Target, signal peptidase I from Cyanophyceae (possibly a single domain of it): MLNKTRIFGGAVSGLFGLFWVNTSLAITCDRTNFESRYLVSGSMLPTLQIDDRVIIDKLIYRSTKPKRGDIILFNPTPALEQQNFKDPFIHRVIGLPGERIQVKKGKVFINRKPLTENYLSEPPKYNWGPIKIPANSYAVLGDNRNNSYDSHYWGFLPRNLIIGKAISIWFPPERKRSLINSPLPNCPLF

Starting antibody Fv: VH: EVQLVESGGGLVQPGGSLRLSCAASGFTLGNYLIHWVRQAPGKGLEWVAKIKAAYRTTYYADSVKGRFTISADTSKNTAYLQMNSLRAEDTAVYYCSRDEILGLLLVMAYWGQGTLVTVSS VL: DIQMTQSPSSLSASVGDRVTITCRASQDIRYKLAWYQQKPGKAPKLLIYSASTLQSGVPSRFSGSRSGTDFTLTISSLQPEDFATYYCQQAYNLRIATFGQGTKVEIK

Predicted starting complex, target first:
């Protein structure tokens, strides 16, 4: 059973009719460990485009920890909920628990060492920190560095709000590709 | 009650320096984006800089980058604009404002009364 | 960068007139636009956000609308206290705020 729900962009329109499925099915993997999400935000440009549909792996972080460079789906923090953000966000993990993060002179510095970021189309045009990332929390930034409502505005993301890892773009067909360096999970229903 | 009060404006010669203050009351300054917006005599509004003090996040307009520094002292609930290498075109009323999320927008709902900076020989 | 172009730069009107001010964005900014009123010697005051939503305490004679990249502020029946300069501001770009050049509404 694939869960096709819209994410990001305000109105959750309640996609009732999408349970008609596809159906159906000899199931060789547990589809409840994965979901498809539809992008309505430009915060991950150029990596994720508006209207991309991405597969989220909800199982990977039950046995592993988020790594630098992972693209993750996460629920709003309590502070973001107070600002009336109710839908999940999708950003890249840039800072790990306990690290010192700073943005200056167009670069991210982790523990005073510059981070190479080949996925950016332009460098950050802001300063941030230096600041230490709390235990069990992450710094997340959009790839559209200069137009992303992310950690440099609202702070750090607690581990428990992370839903899963974005692993592939599956639609539109011309943008179909893996977002990870390892083989995609063997789930033939994708 | 949310209030913002600017101070530190005055007359200064070209090449000189001034430090503006934005004293905040009725809210914790570090939890909000604080802007400086200026208005030259008879002209429109021009955004200058912003800060989120809790995370030391700053942005600058290209016209002031390298000359102006925005900062904050959260223990005094006050933001600052250090203006160096001042030019005649920096002559303006300088406002501070608090950014606010209204309808999922970042907009300036609260403004101070402004402080005048005159850069003249 | 997003540019905001207001028109007209000024207008003269009488109390009771319907006044329309327009603001054009150089690119699609969706509904992420605010309108401000500024009286001489005073700070700007937020009137409208999200293109059409009135800020608390703003009289219902003010309204905003959007058609593509064109935004309109309307004052349905101009009052003496409405003689001011009006600015639009894009709120689409999170890095910088961009204001239109302003529209001065003067008494005829």
């Amino acid at each position: 059973m694939l869960n096709k729900t819209r994410i990001f962009g305000g109105a959750v329109s309640g996609l009732f009719g999408l349970f008609w499925v596809n159906t159906s099915l000899a199931i060789t993997c547990d589809r409840t460990n994965f979901e498809s999400r539809y992008l309505v935000s430009g915060s991950m440009l150029p990596t994720l485009q508006i209207d991309d549909r991405v597969i989220i792996d909800k199982l990977i972080y039950r046995s592993t920890k988020p790594k630098r460079g992972d693209i993750i789906l996460f629920n709003p923090t309590p502070a973001l909920e107070q600002q009336n953000f109710k839908d999940p966000f999708i950003h890249r993990v840039i800072g790990l628990p306990g690290e010192r993060i700073q943005v200056k002179k167009g670069k991210v510095f982790i523990n005073r060492k510059p981070l190479t970021e080949n996925y950016l189309s332009e460098p950050p045009k802001y300063n941030w920190g230096p600041i230490k990332i709390p235990a069990n929390s992450y710094a997340v930034l959009g790839d559209n560095r200069n137009n992303s409502y992310d950690s440099h505005y609202w702070g750090f993301l607690p581990r428990n709000l992370i839903i899963g890892k974005a692993i592939s773009i599956w639609f539109p067909p011309e943008r179909k590709r893996s977002l990870i360096n390892s083989p995609l999970p063997n789930c033939p229903l994708f | 009650e949310v209030q913002l009060v600017e101070s530190g404006g005055g007359l200064v010669q070209p090449g000189g320096s001034l430090r503006l203050s934005c004293a905040a009351s009725g809210f914790t300054l570090g939890n909000y984006l604080i802007h400086w917006v200026r208005q030259a005599p008879g002209k429109g509004l021009e955004w200058v800089a912003k800060i989120k003090a809790a995370y030391r996040t700053t942005y600058y307009a290209d016209s002031v980058k390298g000359r102006f520094t925005i900062s904050a002292d959260t223990s005094k609930n006050t933001a600052y604009l250090q203006m160096n290498s001042l030019r005649a075109e920096d002559t303006a009323v300088y406002y501070c404002s608090r950014d606010e999320i209204l309808g999922l927008l970042l907009v300036m709902a609260y403004w101070g009364q402004g402080t005048l900076v005159t850069v003249s020989s | 960068d997003i540019q905001m172009t207001q028109s007209p730069s000024s207008l003269s009107a009488s109390v009771g007139d319907r006044v329309t001010i327009t603001c054009r964005a150089s690119q699609d900014i969706r509904y992420k636009l605010a309108w401000y009123q500024q009286k001489p010697g005073k700070a700007p005051k937020l009137l409208i956000y999200s293109a059409s939503t009135l800020q608390s305490g703003v009289p219902s004679r003010f309204s905003g609308s959007r058609s593509g990249t064109d935004f309109t502020l309307t004052i349905s029946s101009l009052q003496p206290e409405d003689f001011a300069t009006y600015y639009c501001q894009q709120a689409y770009n999170l890095r910088i705020a961009t204001f239109g050049q302003g529209t001065k509404v003067e008494i005829k």

Residues are numbered sequentially along each chain. Antibody residues are marked VH or VL, and unmarked residues belong to the target. All structures and binding changes here come from computation, with nothing measured in the lab.

The site is made mostly of loops around a short helix, S151 to W154. CDR-H2 lies along N127 to P130 and against that helix, CDR-H3 covers Q83, F85 and Y149, and CDR-L3 meets K125 and N146 to Y149. Y153 is surrounded by residues from both VH and VL. Each round mutates the template, meaning the best design so far, and is compared with it.

## Round 1

Does VH Y59R favour or disfavour predicted binding?

It disfavours it. In CDR-H2, tyrosine rests against Y126, H152 and Y153 and hydrogen-bonds to the last two. With arginine, the complex cannot be modelled reliably. A flexible cation is probably a poor substitute for a ring in this aromatic cluster, especially near K125.

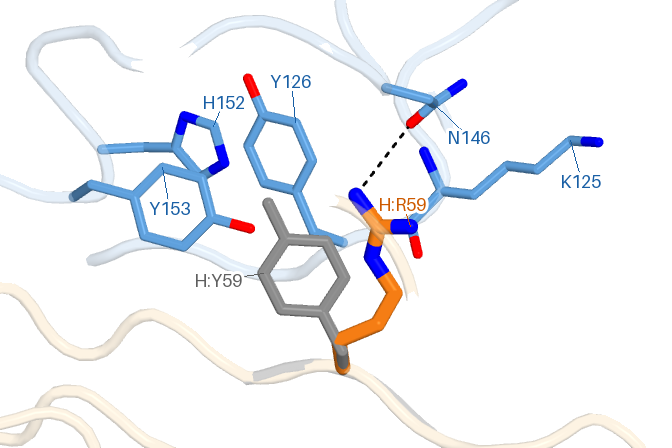
VH Y59R beside K125, Y126, H152 and Y153, with the old side chain gray, the new one orange and target residues blue. Only one of the repeated predictions is pictured each time, with dashes for its possible hydrogen bonds; the discussion ignores those that don't recur across predictions.

## Round 2

How should a variant with VH Y59N, VL Y31S and VL N93Q rank against the template in predicted binding?

Far above it. VH N59 keeps the contact with Y126 but gives up H152 and Y153. VL position 31 has no steady contact before or after, and VL Q93 grazes N147, where asparagine grazed N146 too. The contacts do not explain the gain, and no single mutation can be credited. All three enter the template.

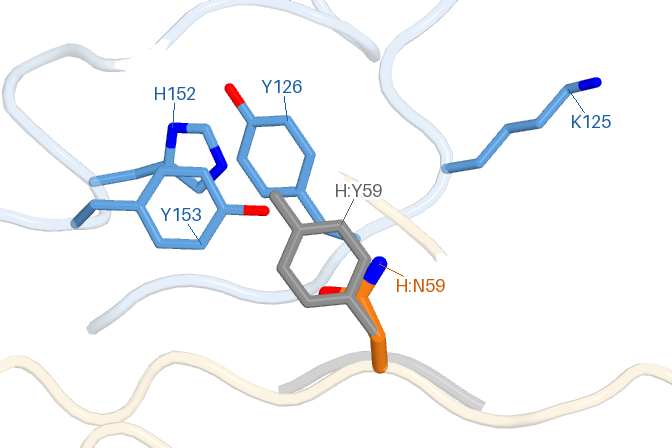
VH Y59N with K125, Y126, H152 and Y153.

## Round 3

Does VH Y55W raise predicted binding?

It does. This CDR-H2 residue keeps its backbone hydrogen bonds to W128 and G129 and its contacts with W154 and G155. Tryptophan gives up packing against Y153 and a hydrogen bond to the W154 backbone, but reaches I131 and F156. The larger ring probably covers this hydrophobic patch more fully, and it is carried forward.

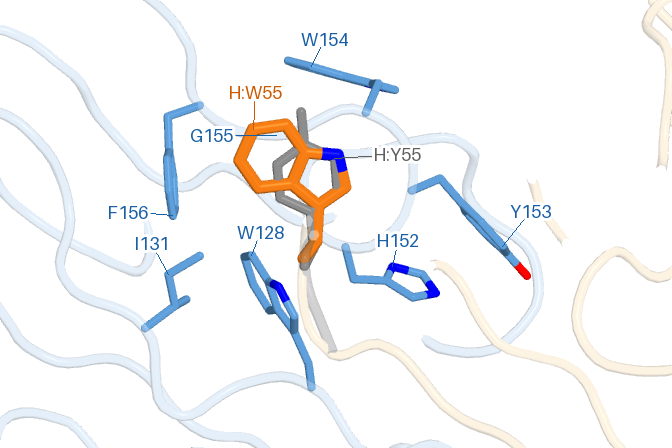
VH Y55W among W128, I131, Y153, W154, G155 and F156.

## Round 4

Is the VL L94K variant's modelled binding stronger or weaker?

Much weaker. The CDR-L3 leucine nestles against N147, S148, Y149 and Y153 while its backbone hydrogen-bonds to N147 and Y153. The lysine variant has no dependable pose, perhaps because it puts a charge where two tyrosines suit a nonpolar partner.

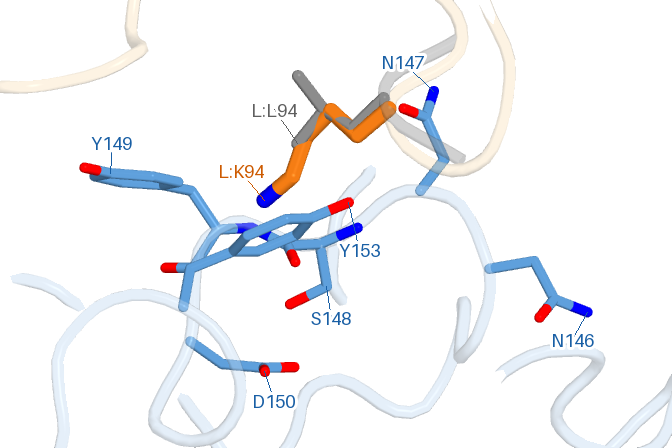
VL L94K, laid onto the earlier design's pose, with N147, S148, Y149 and Y153.

## Round 5

Is the VH W55H variant predicted to gain or lose affinity?

To lose a great deal. Tryptophan spans I131, W154, G155 and F156, whereas histidine leaves the binding arrangement uncertain. Its ring is aromatic but probably too small and polar for this patch.

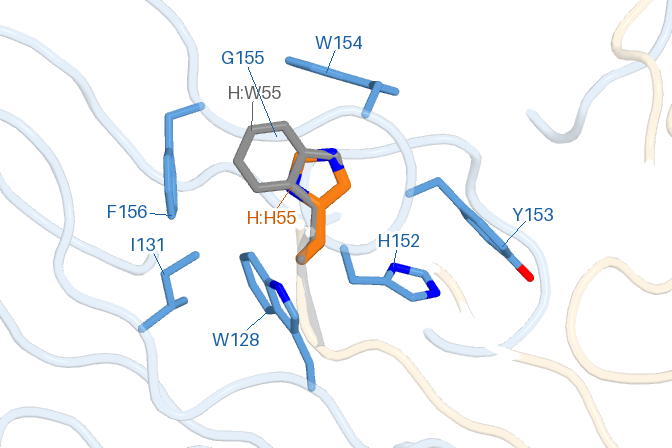
VH W55H with I131, W154, G155 and F156.

## Round 6

Do VH K50I, K52Y and T57F together favour or disfavour predicted binding?

They strongly disfavour it. In the template's CDR-H2, VH K50 hydrogen-bonds to Y153, VH K52 to the Y153 backbone and VH T57 to the H152 backbone. No trustworthy pose emerges for the variant. Lost polar bonds or crowding by the new rings could be responsible, but the mutations cannot be separated.

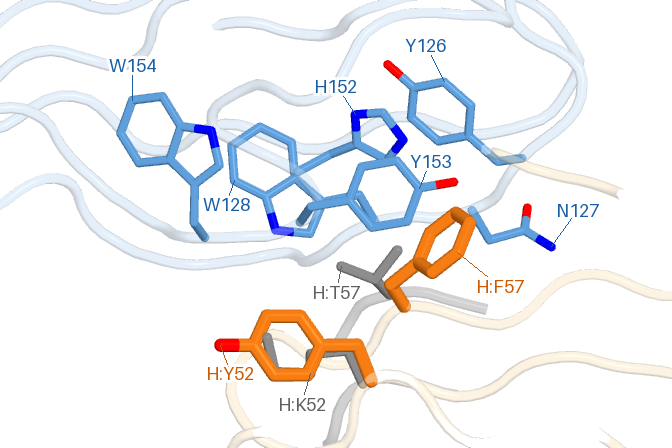
VH T57F and K52Y near Y126, H152, Y153 and W154.

## Round 7

Where should VH N59Y rank relative to the template in modelled binding?

Above it. Asparagine touches only Y126. Tyrosine also lies against K125, H152 and Y153 and restores the hydrogen bonds to H152 and Y153, so both ring and hydroxyl appear useful. The template takes back tyrosine. This suggests that round 2's gain came from the VL mutations, although VH position 55 has changed in between.

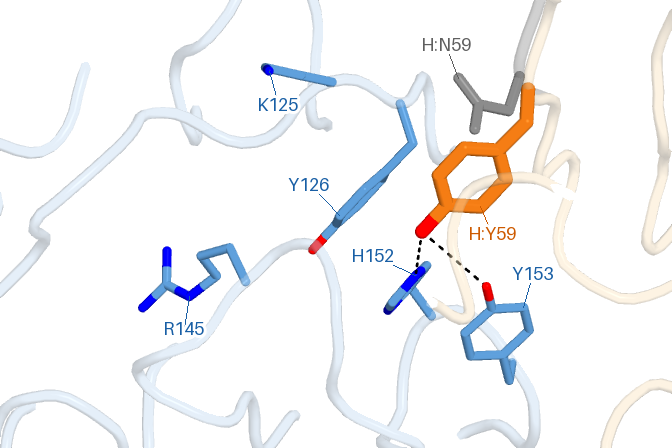
VH N59Y with K125, Y126, H152 and Y153.

## Round 8

Does VL R95K raise predicted binding?

It doesn't; it lowers it sharply. This CDR-L3 arginine lies against K125 and N146, despite sharing the charge of K125, and forms a backbone hydrogen bond with N146. The lysine variant cannot be placed with confidence. Arginine's flat group and spread-out charge may sit more easily beside K125 than a compact amine does.

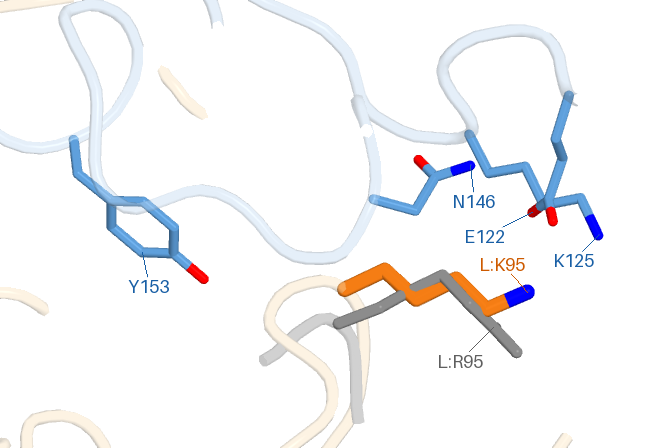
VL R95K near E122, K125 and N146.

## Round 9

With VH L33R, W55R and L102G, is predicted binding stronger or weaker?

Far weaker. In the template, VH L33 of CDR-H1 presses against Y153, VH W55 covers the patch around I131 and F156, and VH L102 of CDR-H3 has no lasting contact. The variant yields no reliable complex. Placing charges at two hydrophobic contacts is a plausible cause, though none of these mutations is tested alone.

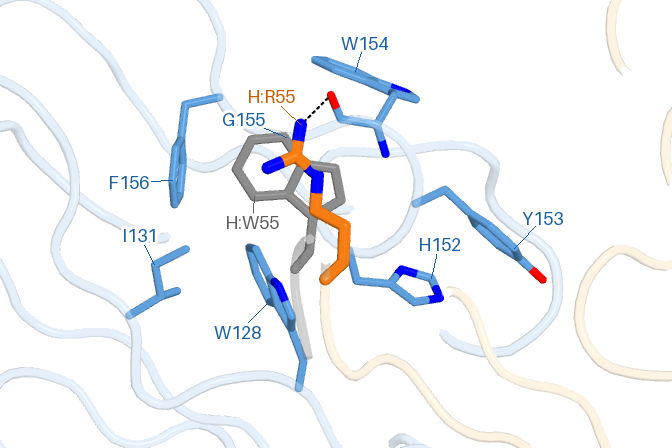
VH W55R with I131, W154, G155 and F156.

## Round 10

Is a variant with VH W55V, VL R30G and VL R95N expected to gain or lose affinity?

To lose heavily. VH V55 retains only the backbone hydrogen bond to W128. VL G30, in CDR-L1, loses arginine's hydrogen bond to the V40 backbone. VL N95 still touches N146 but loses the backbone bond to it and the contact with K125. Elsewhere, VH K52 gains packing against Y153, while VH Y59 stops hydrogen-bonding to it. All three smaller residues shed contacts, so any could contribute.

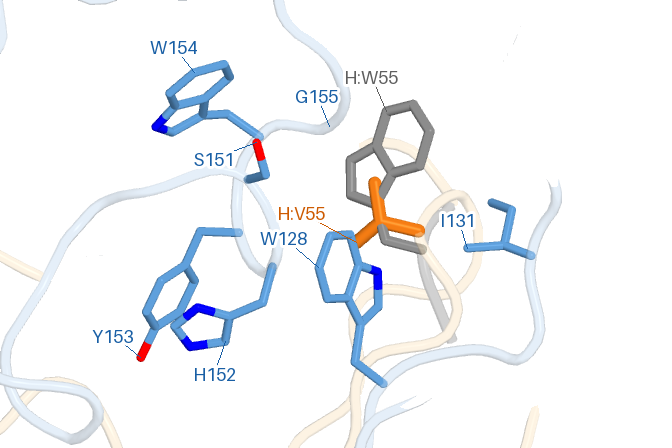
VH W55V with W128, I131, W154 and G155.

## Round 11

Do VH K52R, R56Y and I101L favour or disfavour modelled binding?

They disfavour it. VH R52 only brushes Y153, losing lysine's hydrogen bond to its backbone. VH Y56 keeps its hold on G129 and trades a hydrogen bond to the P130 backbone for contact with I131. In CDR-H3, VH L101 keeps Q83 but loses Y149. Even the conservative swaps cost contacts, though this round cannot apportion the decline.

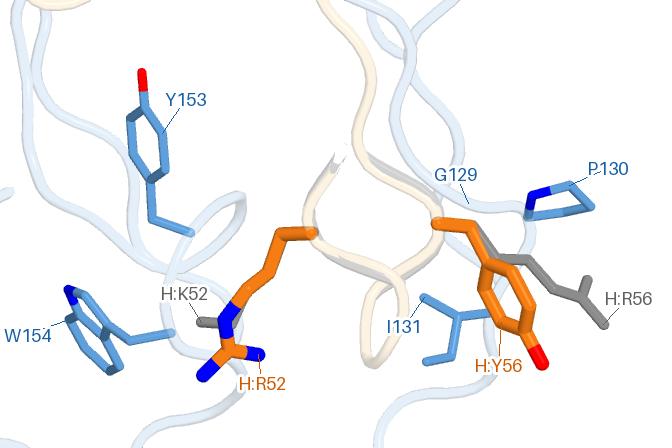
VH R56Y and K52R with G129, P130, I131 and Y153.

## Round 12

How should VH L105E rank against the template in predicted binding?

Above it. Neither leucine nor glutamate at this CDR-H3 position touches the target consistently, so contacts do not account for the improvement. Glutamate might suit a solvent-facing spot or alter the loop's shape, but that is conjecture. It joins the template.

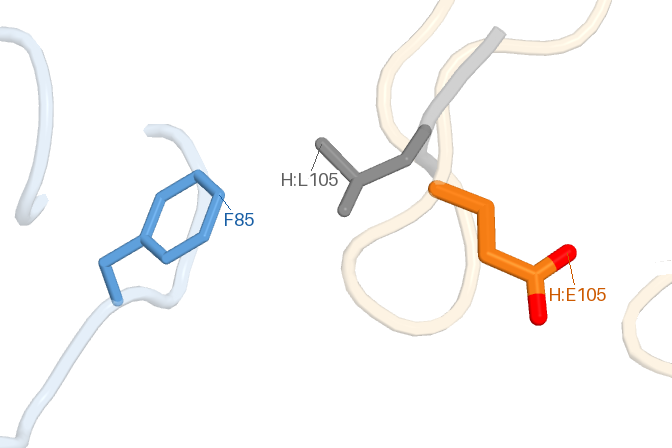
VH L105E with the target's F85.

## Round 13

Does VH T57N raise computed binding?

It doesn't; it lowers it greatly. Like threonine, asparagine touches H152 and hydrogen-bonds to its backbone. The losses lie elsewhere: VH K50 no longer packs against Y153, VH Y59 against K125, or VH L104 against N84. Threonine's branched shape may help hold CDR-H2 in position for the wider interface.

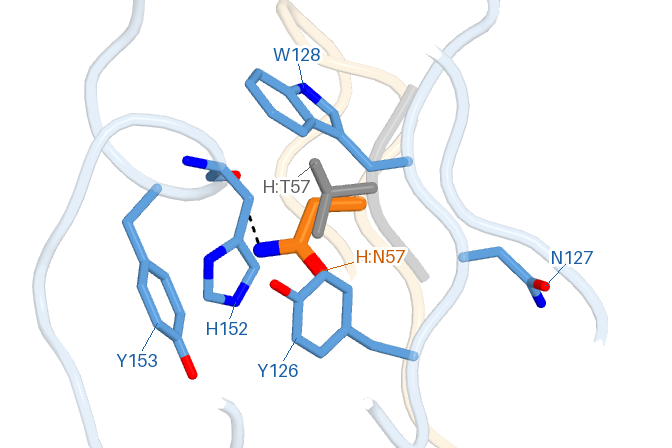
VH T57N with Y126, N127, H152 and Y153.

## Round 14

Is the VH L33Y variant's predicted binding stronger or weaker?

Much weaker. Leucine fits against Y153, and with tyrosine the model finds no convincing arrangement. Since several antibody residues already surround Y153, there is probably little room for a larger, rigid side chain.

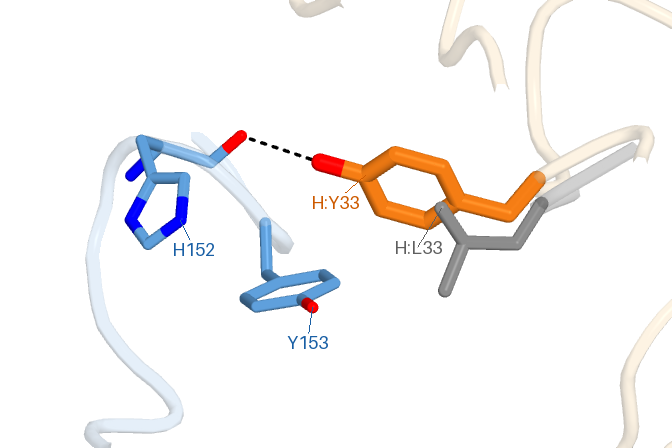
VH L33Y beside H152 and Y153.

## Round 15

Is the VH R56Y variant predicted to gain or lose affinity?

Neither; affinity probably holds. The backbone hydrogen bond and packing with G129 persist, and a new contact with I131 may offset the lost bond to the P130 backbone. The template keeps arginine. This suggests that round 11's decline came from VH K52R, VH I101L or both.

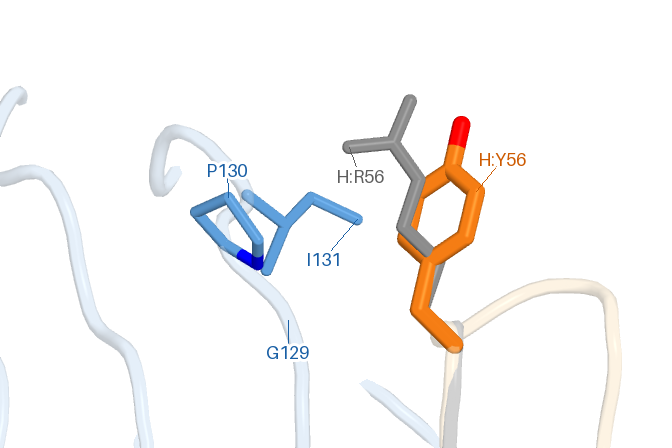
VH R56Y with G129, P130 and I131.

## Round 16

Do VH W55Y, L104A and M108F favour or disfavour predicted binding?

They disfavour it by a wide margin. VH Y55 returns to its original contacts, leaving I131 and F156. In CDR-H3, VH A104 keeps F85 but loses N84, while VH position 108 has no steady contact either way. VH I101 also loses Q83, VH L106 loses Y149, and VL L94 no longer packs against N147. This spread hints at a shifted CDR-H3, without singling out a mutation.

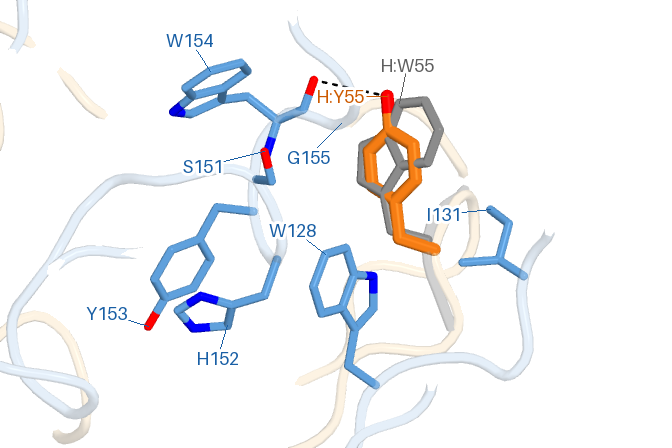
VH W55Y with W128, I131, Y153, W154 and G155.

## Round 17

Where should a variant with VH A54Q, W55Y and R56G rank in predicted binding?

About level with the template, which stays unchanged. VH Q54 skims I131, as alanine does. VH Y55 again exchanges I131 and F156 for packing against Y153 and a bond to the W154 backbone. VH G56 loses the hydrogen bonds to G129 and P130 and only grazes N127 to G129, and VH Y59 loses its bond to Y153. The contacts do not explain why the prediction holds, but VH W55Y alone seems unlikely to account for round 16's large drop.

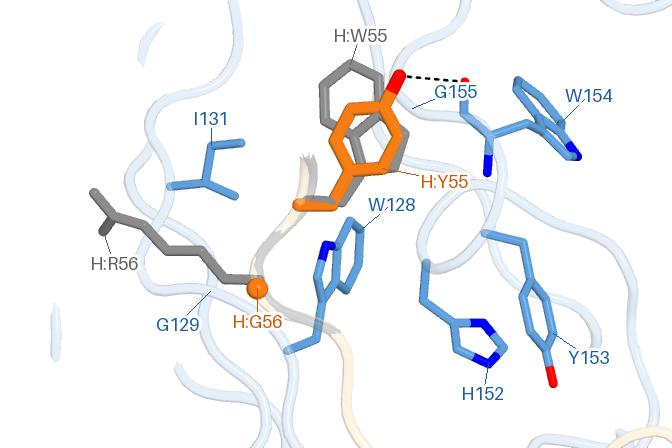
VH W55Y and R56G with W128, G129, I131, Y153 and W154.

## What this target wants

The best design is the round 12 template, which differs from the start by VH Y55W, VH L105E, VL Y31S and VL N93Q. It has a confidently modelled interface and is predicted to bind far better than the start.

Final Fv: VH: EVQLVESGGGLVQPGGSLRLSCAASGFTLGNYLIHWVRQAPGKGLEWVAKIKAAWRTTYYADSVKGRFTISADTSKNTAYLQMNSLRAEDTAVYYCSRDEILGLELVMAYWGQGTLVTVSS VL: DIQMTQSPSSLSASVGDRVTITCRASQDIRSKLAWYQQKPGKAPKLLIYSASTLQSGVPSRFSGSRSGTDFTLTISSLQPEDFATYYCQQAYQLRIATFGQGTKVEIK

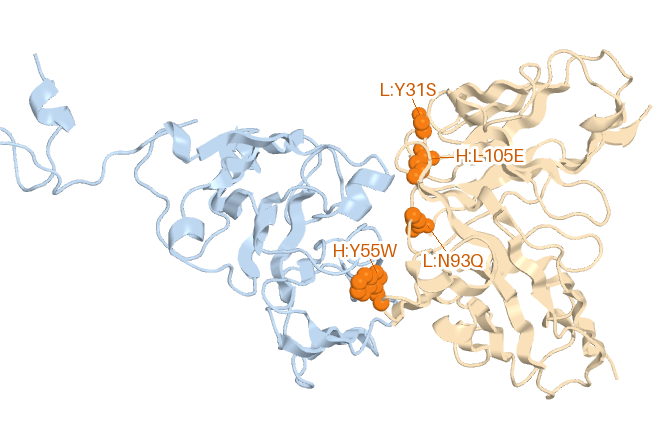
The whole final complex, with the target pale blue, the antibody pale orange and side chains that differ from the start as orange spheres.

The predictions favour a close fit around H152 and Y153: leucines at VH 33 and VL 94, tyrosine at VH 59, threonine at VH 57, and hydrogen-bonding lysines at VH 50 and 52, though the lysines are only changed in combinations. VH 55 needs a large aromatic residue, preferably tryptophan to reach I131 and F156, while the CDR-H2 backbone pairs with N127 to G129. VH 56 is more tolerant.

Arginine is preferred at VL 95, beside K125 and N146. Nonpolar VH I101, L104 and L106 cover Q83, N84, F85 and Y149. VH E105 and, by inference, the pair VL S31 and Q93 are favoured for reasons the contacts do not reveal.

The predictions argue against a positive charge at VH 59 or VL 94, extra bulk at VH 33, and a small or charged side chain at VH 55. They also warn against trusting mild-looking swaps, such as VH T57N and VL R95K, within the interface.